# Mutating a minibinder against UPF0102 protein G01um101419_599

The target was UPF0102 protein G01um101419_599, from the Patescibacteria group.

Target sequence: MFSAKQMTDKQITGNDGENLACDFLIRKGYKIIERNYLKPWGELDIITKDRSGVLVFVEVKTMRCLPANTVLQPEDNLTDAKLKKLRRTAEMFAGKHPELIDSDLGWRIDLVAICLTSNKSKIRHYENV

Starting binder sequence: MPSSRWYPAPDDERNPEFRRLRRRAREAARRIARAAGGSPDERELEDIESRALFLLILAEINN

Folding the sequences together gives this model.
Amino acid sequence: MFSAKQMTDKQITGNDGENLACDFLIRKGYKIIERNYLKPWGELDIITKDRSGVLVFVEVKTMRCLPANTVLQPEDNLTDAKLKKLRRTAEMFAGKHPELIDSDLGWRIDLVAICLTSNKSKIRHYENV
Amino acid sequence: MPSSRWYPAPDDERNPEFRRLRRRAREAARRIARAAGGSPDERELEDIESRALFLLILAEINN
């Protein structure tokens, strides 16, 4: 990639986190269908299929993990309201794309949580949140 | 069995580790609110709970 642009810490963290999540999911055998699905009624970070062909919507949460202090931005919250909106947005997407559901497997939402340090990342994958 | 394959699983069939983390975060948020002597509204509690949840997730990641 060319030289980094003048980006805010939040933009850099979010962009790095989504790329890391996609790499992680691809290594687990997931196929990435779409990223940054944006509609007036909702947003989906990553839309995938797992190895079994299940449609999986992945929410990515990236945190900068400093040894003495970890700072969470307000927009990084994963509240009950956020999860409810994610489920409704995922339901609408699945209803509009029946071709993406190969069997009676349904769909699910996963959380990929990423802790970024100065030179490393640690990733935890929670399926079916 | 009136189910739609578009529906997510019921709560009791969702990720049990994540559900436990959310319960712990909710309990921590209530303790924090009581210790502060306030009566936070639902939005304030959800914010406290969300922050507690991610701290618990960080502890899991760094374990």
């Amino acid at each position: 990639m060319f030289s980094a642009k003048q980006m805010t810490d939040k933009q850099i963290t979010g962009n790095d986190g989504e790329n890391l999540a996609c790499d992680f999911l691809i290594r687990k055998g997931y196929k990435i269908i779409e990223r940054n699905y944006l509609k007036p009624w909702g947003e989906l970070d990553i839309i995938t299929k797992d190895r079994s062909g299940v449609l999986v919507f992945v929410e990515v949460k990236t945190m900068r993990c400093l040894p003495a202090n970890t700072v969470l931005q307000p927009e990084d919250n994963l509240t009950d309201a956020k999860l409810k909106k994610l489920r409704r947005t995922a339901e609408m997407f699945a209803g509009k794309h029946p071709e993406l559901i190969d069997s009676d497997l349904g769909w699910r939402i996963d959380l990929v949580a990423i802790c970024l340090t100065s030179n490393k990342s640690k990733i935890r994958h929670y399926e079916n949140v | 069995m009136p189910s739609s394959r578009w529906y997510p699983a019921p709560d009791d069939e969702r990720n049990p580790e994540f559900r436990r983390l959310r319960r712990r975060a909710r309990e921590a948020a209530r303790r924090i609110a009581r210790a502060a002597g306030g009566s936070p509204d639902e939005r304030e509690l959800e914010d406290i709970e969300s922050r507690a949840l991610f701290l618990l997730i960080l502890a899991e990641i760094n374990n």

All structures and binding outcomes here were computed, with no laboratory measurement behind them.

## Trial 1: R22L, F54L

In the starting binder, Arg22 on helix 1 formed a salt bridge with target Asp80. Phe54 on helix 2 lay against target Lys61, Met63, Leu72, Asn77 and Leu78.

The variant was predicted to bind more tightly and became the current lead. Leu22 made no lasting contact, while Leu54 settled among target Met63, Leu72, Asp76 and Leu78, and binder Leu53 reached target Leu78. Leucine may have fitted this largely nonpolar patch better than a rigid ring, although neither mutation was tested alone.

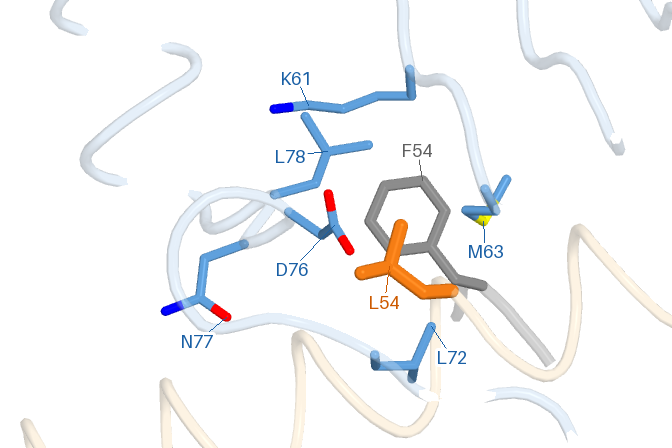
F54L beside target Met63, Leu72 and Leu78, with the old side chain gray, the new one orange and target residues blue. Here and below, any dashes link polar atoms that lie close in one sampled model; the discussion ignores those that don't recur across predictions.

## Trial 2: E17W, L55Y, L58K, E60N

Binder Glu17 and Glu60, one on each helix, both paired with target Arg124. Binder Leu55 touched target Leu72, and Leu58 covered target Met63, Thr70 and Cys115.

Predicted binding was far weaker, and the mutations were dropped. The variant could not be placed reliably on the target. Plausibly, removing both acidic partners of the arginine and putting a charge on a nonpolar surface each did harm.

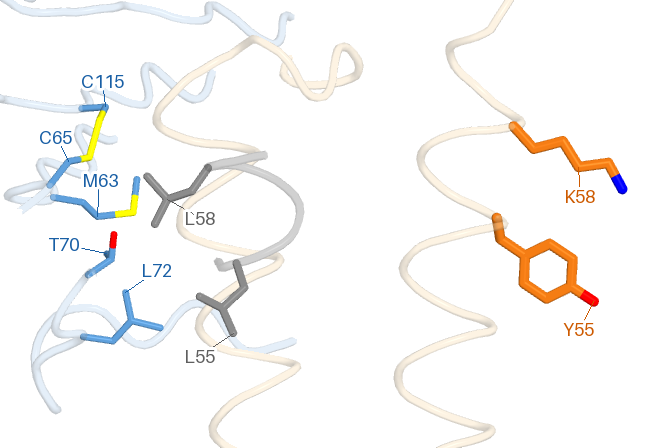
L58K and L55Y, overlaid on the lead's pose, near target Met63, Thr70, Leu72 and Cys115.

## Trial 3: F18L, S50E, L53Q, E60R

Phe18 on binder helix 1 nestled against target Leu78, Leu111, Tyr126 and Val129. Binder Ser50 hydrogen-bonded to the backbone of target Leu78, binder Leu53 leaned on that same residue, and Glu60 paired with target Arg124.

This design was predicted to bind much more weakly and was set aside. No dependable complex emerged, but repulsion between arginines and poorer packing around target Leu78 were possible causes.

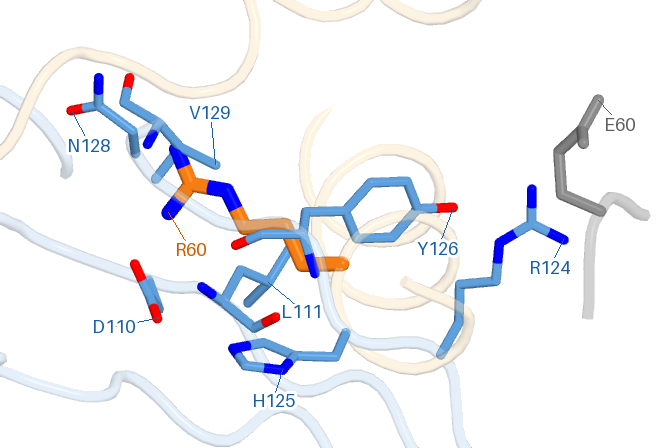
E60R, overlaid on the lead's pose, near target Arg124, His125 and Tyr126.

## Trial 4: W6Y, S50D

Trp6, in the binder's N-terminal loop, only grazed target Trp107. Ser50 on helix 2 bonded to the backbone of target Leu78.

The pair weakened predicted binding greatly, so the current lead stood. Yet Tyr6 touched target Ala94 and Ile101, and Asp50 bonded to the backbone of target Leu78 and Thr79. These contacts did not explain the loss, although burying a carboxylate in place of a small neutral group may have been costly.

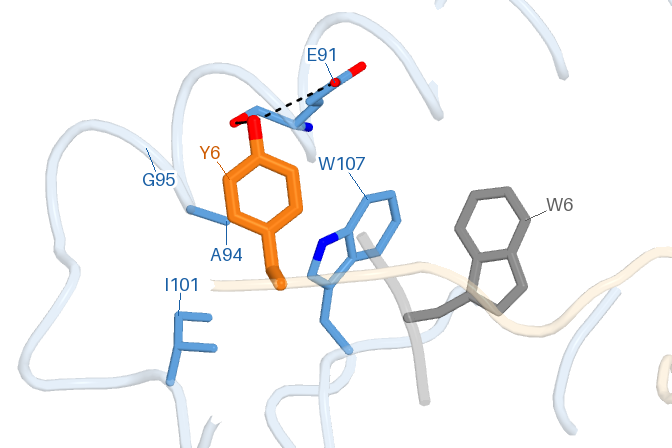
W6Y near target Ala94, Ile101 and Trp107, with the old binder overlaid on the new pose.

## Trial 5: Y7G, D47N, L58V

Tyr7 in the binder loop brushed target Leu105, Gly106 and Trp107. On helix 2, Asp47 had no regular partner and Leu58 touched target Met63, Thr70 and Cys115.

Tighter binding was predicted, and all three mutations entered the current lead. Gly7 formed a backbone-to-backbone hydrogen bond with target Trp107, Asn47 skimmed target Thr79, and Val58 met target Met63, Cys65 and Thr70. Glycine perhaps let the loop approach more closely while valine preserved nonpolar contact.

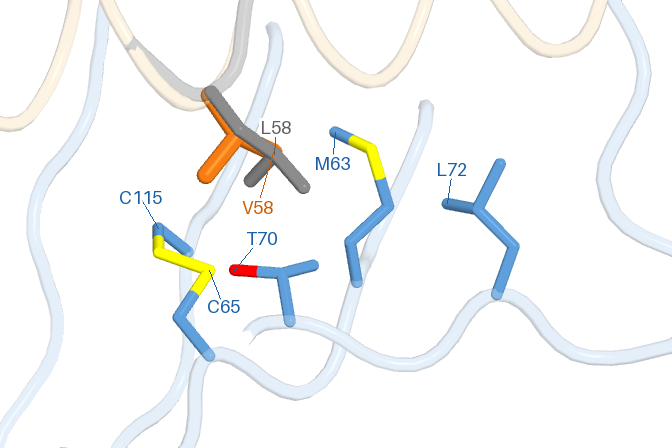
L58V beside target Met63, Cys65, Thr70 and Cys115.

## Trial 6: W6N, D12A, R26K, E60D

Binder Trp6 now rested on target Gly95, Pro98 and Ile101, its backbone bonded to target Trp107. Binder Asp12 had no stable contact, Arg26 scarcely reached target Asp80, and Glu60 engaged target Arg124 and Tyr126.

The result, predicted to bind more tightly, took over as the current lead. Asn6 kept the backbone bond and the contact with target Ile101, and Ala12 stayed free. Lys26 formed a salt bridge from helix 1 to target Asp80, whose backbone also gained a bond from binder Glu49. Asp60 retained both partners. Better pairing around the target aspartate may have contributed, but no mutation was isolated.

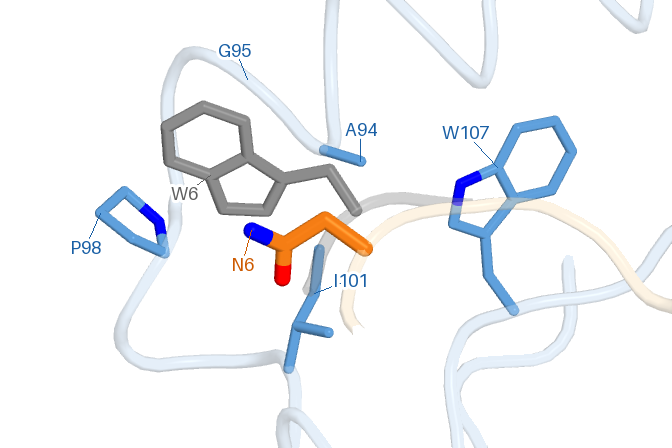
W6N beside target Gly95, Pro98, Ile101 and Trp107.

## Trial 7: P8G, A9P

In the binder loop, Pro8 lay against target Trp107, and Ala9 lightly touched target Trp107 and Asn128.

Predicted binding hardly changed, and the current lead was retained. Gly8 only brushed target Trp107, whereas Pro9 met target Arg108 and Asn128. Shifting the proline apparently traded one modest contact for another.

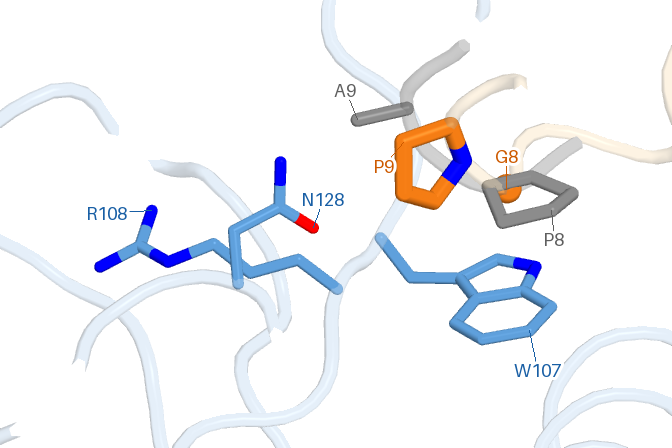
A9P and P8G beside target Trp107, Arg108 and Asn128.

## Trial 8: F18M, L22S, E46K, I61T

Binder Phe18 filled a patch formed by target Leu78, Leu83, Leu111, Tyr126 and Val129. Leu22 touched target Asp80, Glu46 grazed target Thr79 and Ala81, and Ile61, late in helix 2, met target Ala113, Cys115, Lys122 and Arg124.

Far weaker binding was predicted, and the set was discarded. Met18 held only target Tyr126 and Val129, and Ser22 lost contact. Lys46 paired with target Asp80, but binder Lys26 no longer did. Thr61 touched more of the target strand, yet this probably could not offset the reduced hydrophobic burial.

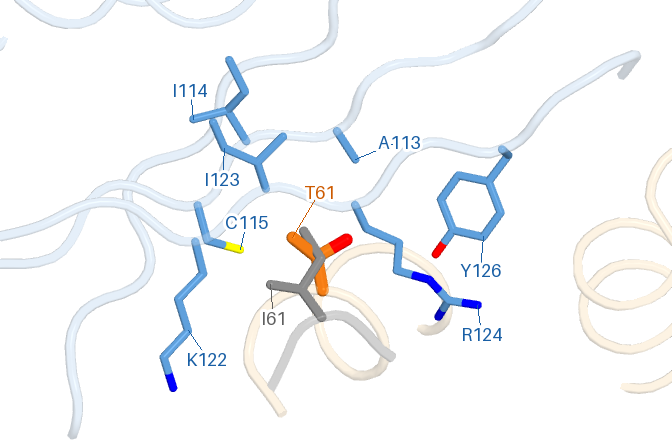
I61T beside target Ala113, Cys115, Lys122 and Arg124.

## Trial 9: G7A, R14T, E49H, L53I

In the binder loop, Gly7 now only skimmed target Gly106 and Trp107, and Arg14 lay against target Arg87 despite their shared charge. Binder Glu49 touched target Thr79 and bonded to the backbone of target Asp80, while Leu53 met target Leu78.

The variant was predicted to bind more weakly and was not kept. Ala7 and Ile53 preserved the old contacts, Thr14 moved to target Val129, and His49 lost the backbone bond. Binder Phe18 also slipped off target Leu78 and Leu83. These losses seemingly outweighed any relief of charge repulsion.

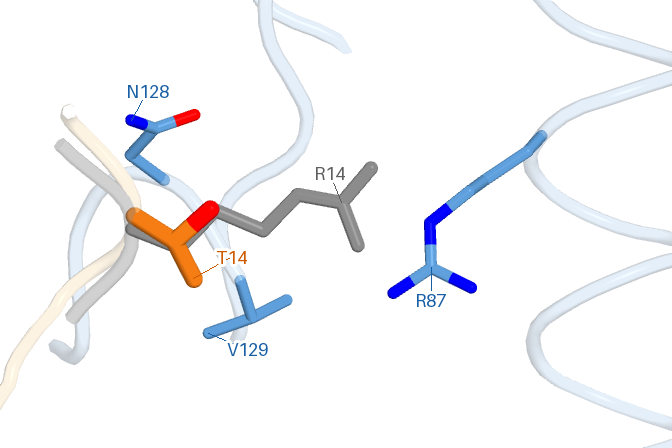
R14T beside target Arg87, Asn128 and Val129.

## Trial 10: R5P, A9P

Both binder loop residues made glancing contacts, Arg5 with target Ser103, Asp104 and Gly106, and Ala9 with target Trp107 and Asn128.

With predicted binding about level, the current lead stayed. Pro5 had no lasting partner and Pro9 touched target Asn128, suggesting that little depended on these side chains.

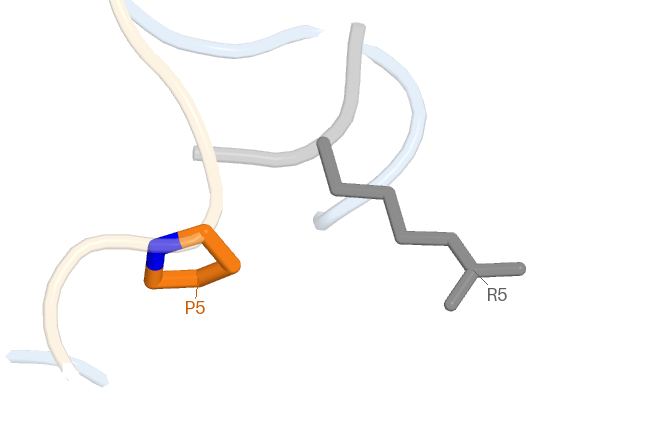
R5P, with the old binder overlaid on the new pose and no target residue near enough to draw.

## Trial 11: L21F, E49L, L54V, D60Y

Leu21 on binder helix 1 touched target Tyr126. On helix 2, Glu49 engaged target Thr79 and Asp80, Leu54 sat among target Met63, Leu72, Asp76 and Leu78, and Asp60 bonded to target Arg124 and Tyr126.

Modelled binding weakened sharply, and none of the mutations was carried forward. The binder's placement was too uncertain to assign contacts. Losing the acidic groups while reshaping two fitted leucines may have spoiled both polar pairing and packing.

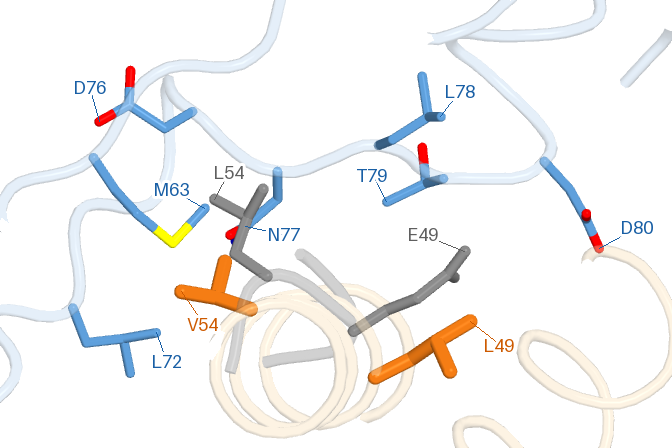
L54V and E49L near target Met63, Leu72, Leu78, Thr79 and Asp80.

## Trial 12: R5P, P8G, A9P, N62L

Binder Arg5 and Ala9 touched the target only lightly, and Pro8 rested on target Trp107. At the end of helix 2, Asn62 hydrogen-bonded to target Lys122.

This variant was predicted to bind about as tightly as the current lead, which remained in place. Pro5 stood free, Gly8 loosened its contact, and Pro9 met target Trp107, Arg108 and Asn128. Leu62 exchanged the hydrogen bond for packing against target Cys115, possibly an even trade.

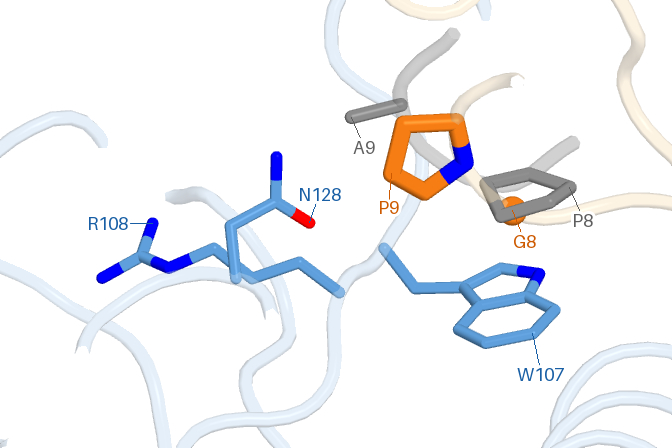
A9P and P8G near target Trp107, Arg108 and Asn128.

## Trial 13: R14E, N15R, L21Y, E49K

In the binder loop, Arg14 adjoined target Arg87, and Asn15 bonded to the backbone of target Glu127 and Asn128. Binder Leu21 touched target Tyr126, and Glu49 engaged target Thr79 and Asp80.

The prediction was for much weaker binding, and the variant was dropped. It had no trustworthy bound arrangement. Any attraction between Glu14 and target Arg87 was presumably outweighed by disrupted backbone bonds or crowding at target Tyr126.

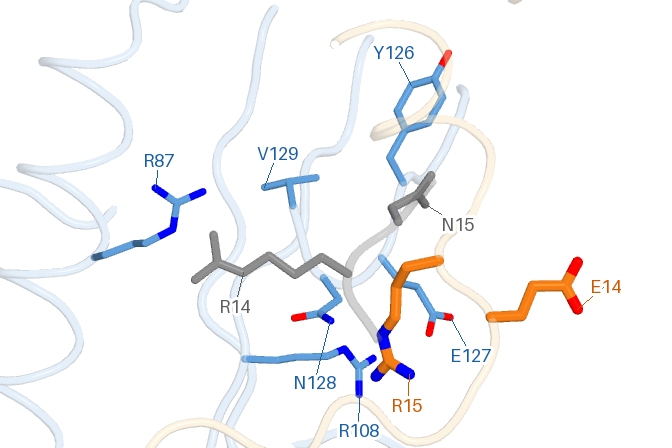
N15R and R14E near target Arg87, Glu127 and Asn128.

## Trial 14: R5P, A9P, E42Q

Binder Arg5 and Ala9 lay at the fringe of the interface, and Glu42 on helix 2 had no consistent target contact.

Predicted affinity was essentially unchanged, leaving the current lead as it was. Of the new residues only Pro9 held a contact, with target Asn128, so the charge at binder position 42 seemed unimportant.

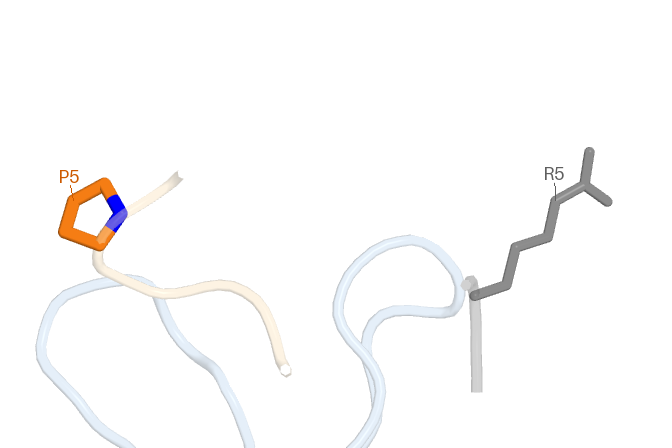
R5P, with the old binder superimposed on the new pose and no target residue within drawing range.

## Trial 15: S4Q, F18M, L53K, N62I

Ser4 in the binder loop had no fixed partner, while Phe18 occupied its hydrophobic patch. Binder Leu53 touched target Leu78, and Asn62 bonded to target Lys122.

The combination was predicted to bind far more weakly and was not adopted. Gln4 stayed free, Lys53 still touched target Leu78 and bonded to its backbone, and Ile62 met target Cys115. Met18 again lacked contact with target Leu78, Leu83 and Leu111, and binder Lys26 again lost its salt bridge. The repetition suggested that methionine could not replace the ring, though other mutations accompanied it both times.

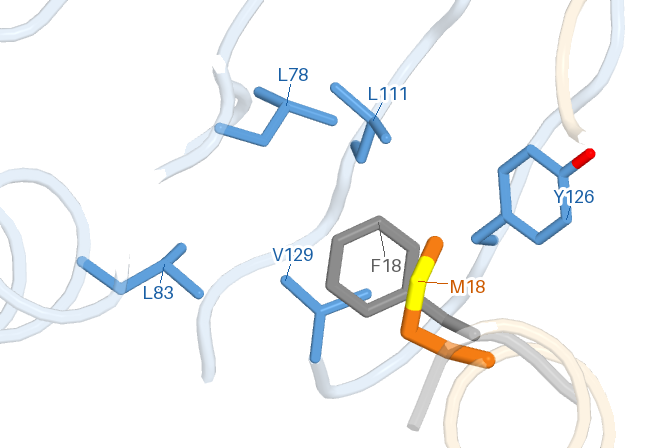
F18M beside target Leu78, Leu83, Leu111, Tyr126 and Val129.

## Trial 16: E13R, I32A

Glu13 in the binder loop bonded through its backbone to target Asn128. Ile32 on helix 1 made no sustained target contact.

No appreciable change in binding was predicted, and the current lead was kept. Arg13 made the same backbone bond, which probably explained why charge reversal was tolerated.

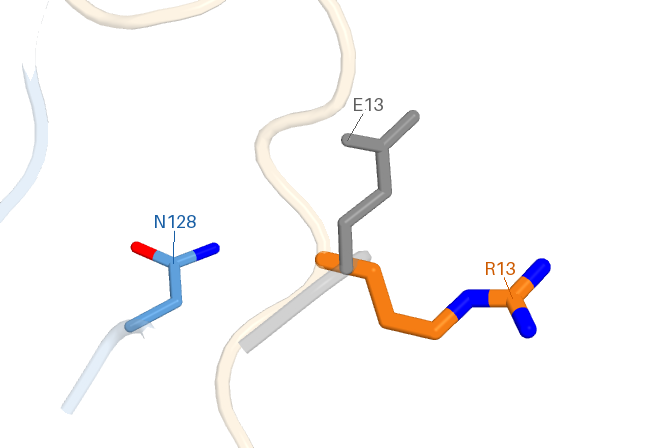
E13R beside target Asn128.

## The overall best design

The lead from trial 6 was the best design and was predicted to bind far more tightly than the start. It carried W6N, Y7G, D12A, R22L, R26K, D47N, F54L, L58V and E60D.

Final binder sequence: MPSSRNGPAPDAERNPEFRRLLRRAKEAARRIARAAGGSPDERELENIESRALLLLIVADINN

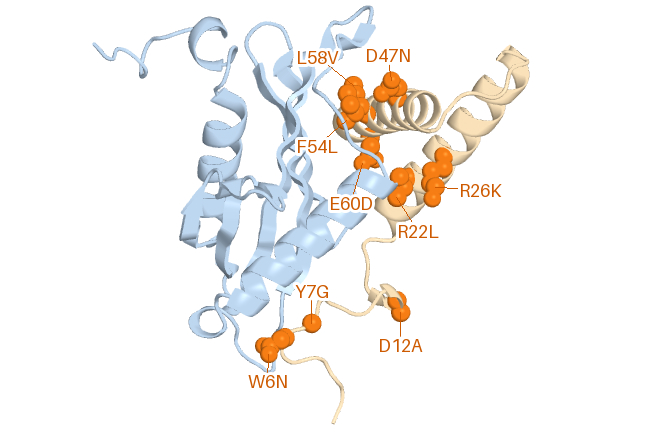
The final complex, with the target pale blue, the binder pale orange and side chains that differ from the start as orange spheres.

## What the target wants from a binder

Because mutations always came in groups, preferences at single positions remained inferences. The predictions favored a hydrophobic face spanning both binder helices: phenylalanine at 18 against target Leu78, Leu83, Leu111, Tyr126 and Val129, leucine at 21 against target Tyr126, and leucines at 53 and 54 around target Leu78. Aliphatic side chains at 58 and 61 suited the surface near target Met63 and Cys115.

Around that face, they favored an acid at binder position 60 for target Arg124, lysine at 26 for target Asp80, and binder Asn15, Glu49 and Ser50 for bonds to the target backbone. Small residues at 6 and 7 suited the loop beside target Trp107, while binder positions 5, 8, 9, 13, 32 and 42 tolerated change.

The predictions disfavored combinations that replaced binder Phe18 or Glu49, removed the acid at 60, put an acid at 50 or an aromatic ring at 21, or brought polar or charged side chains to 53, 58 or 61.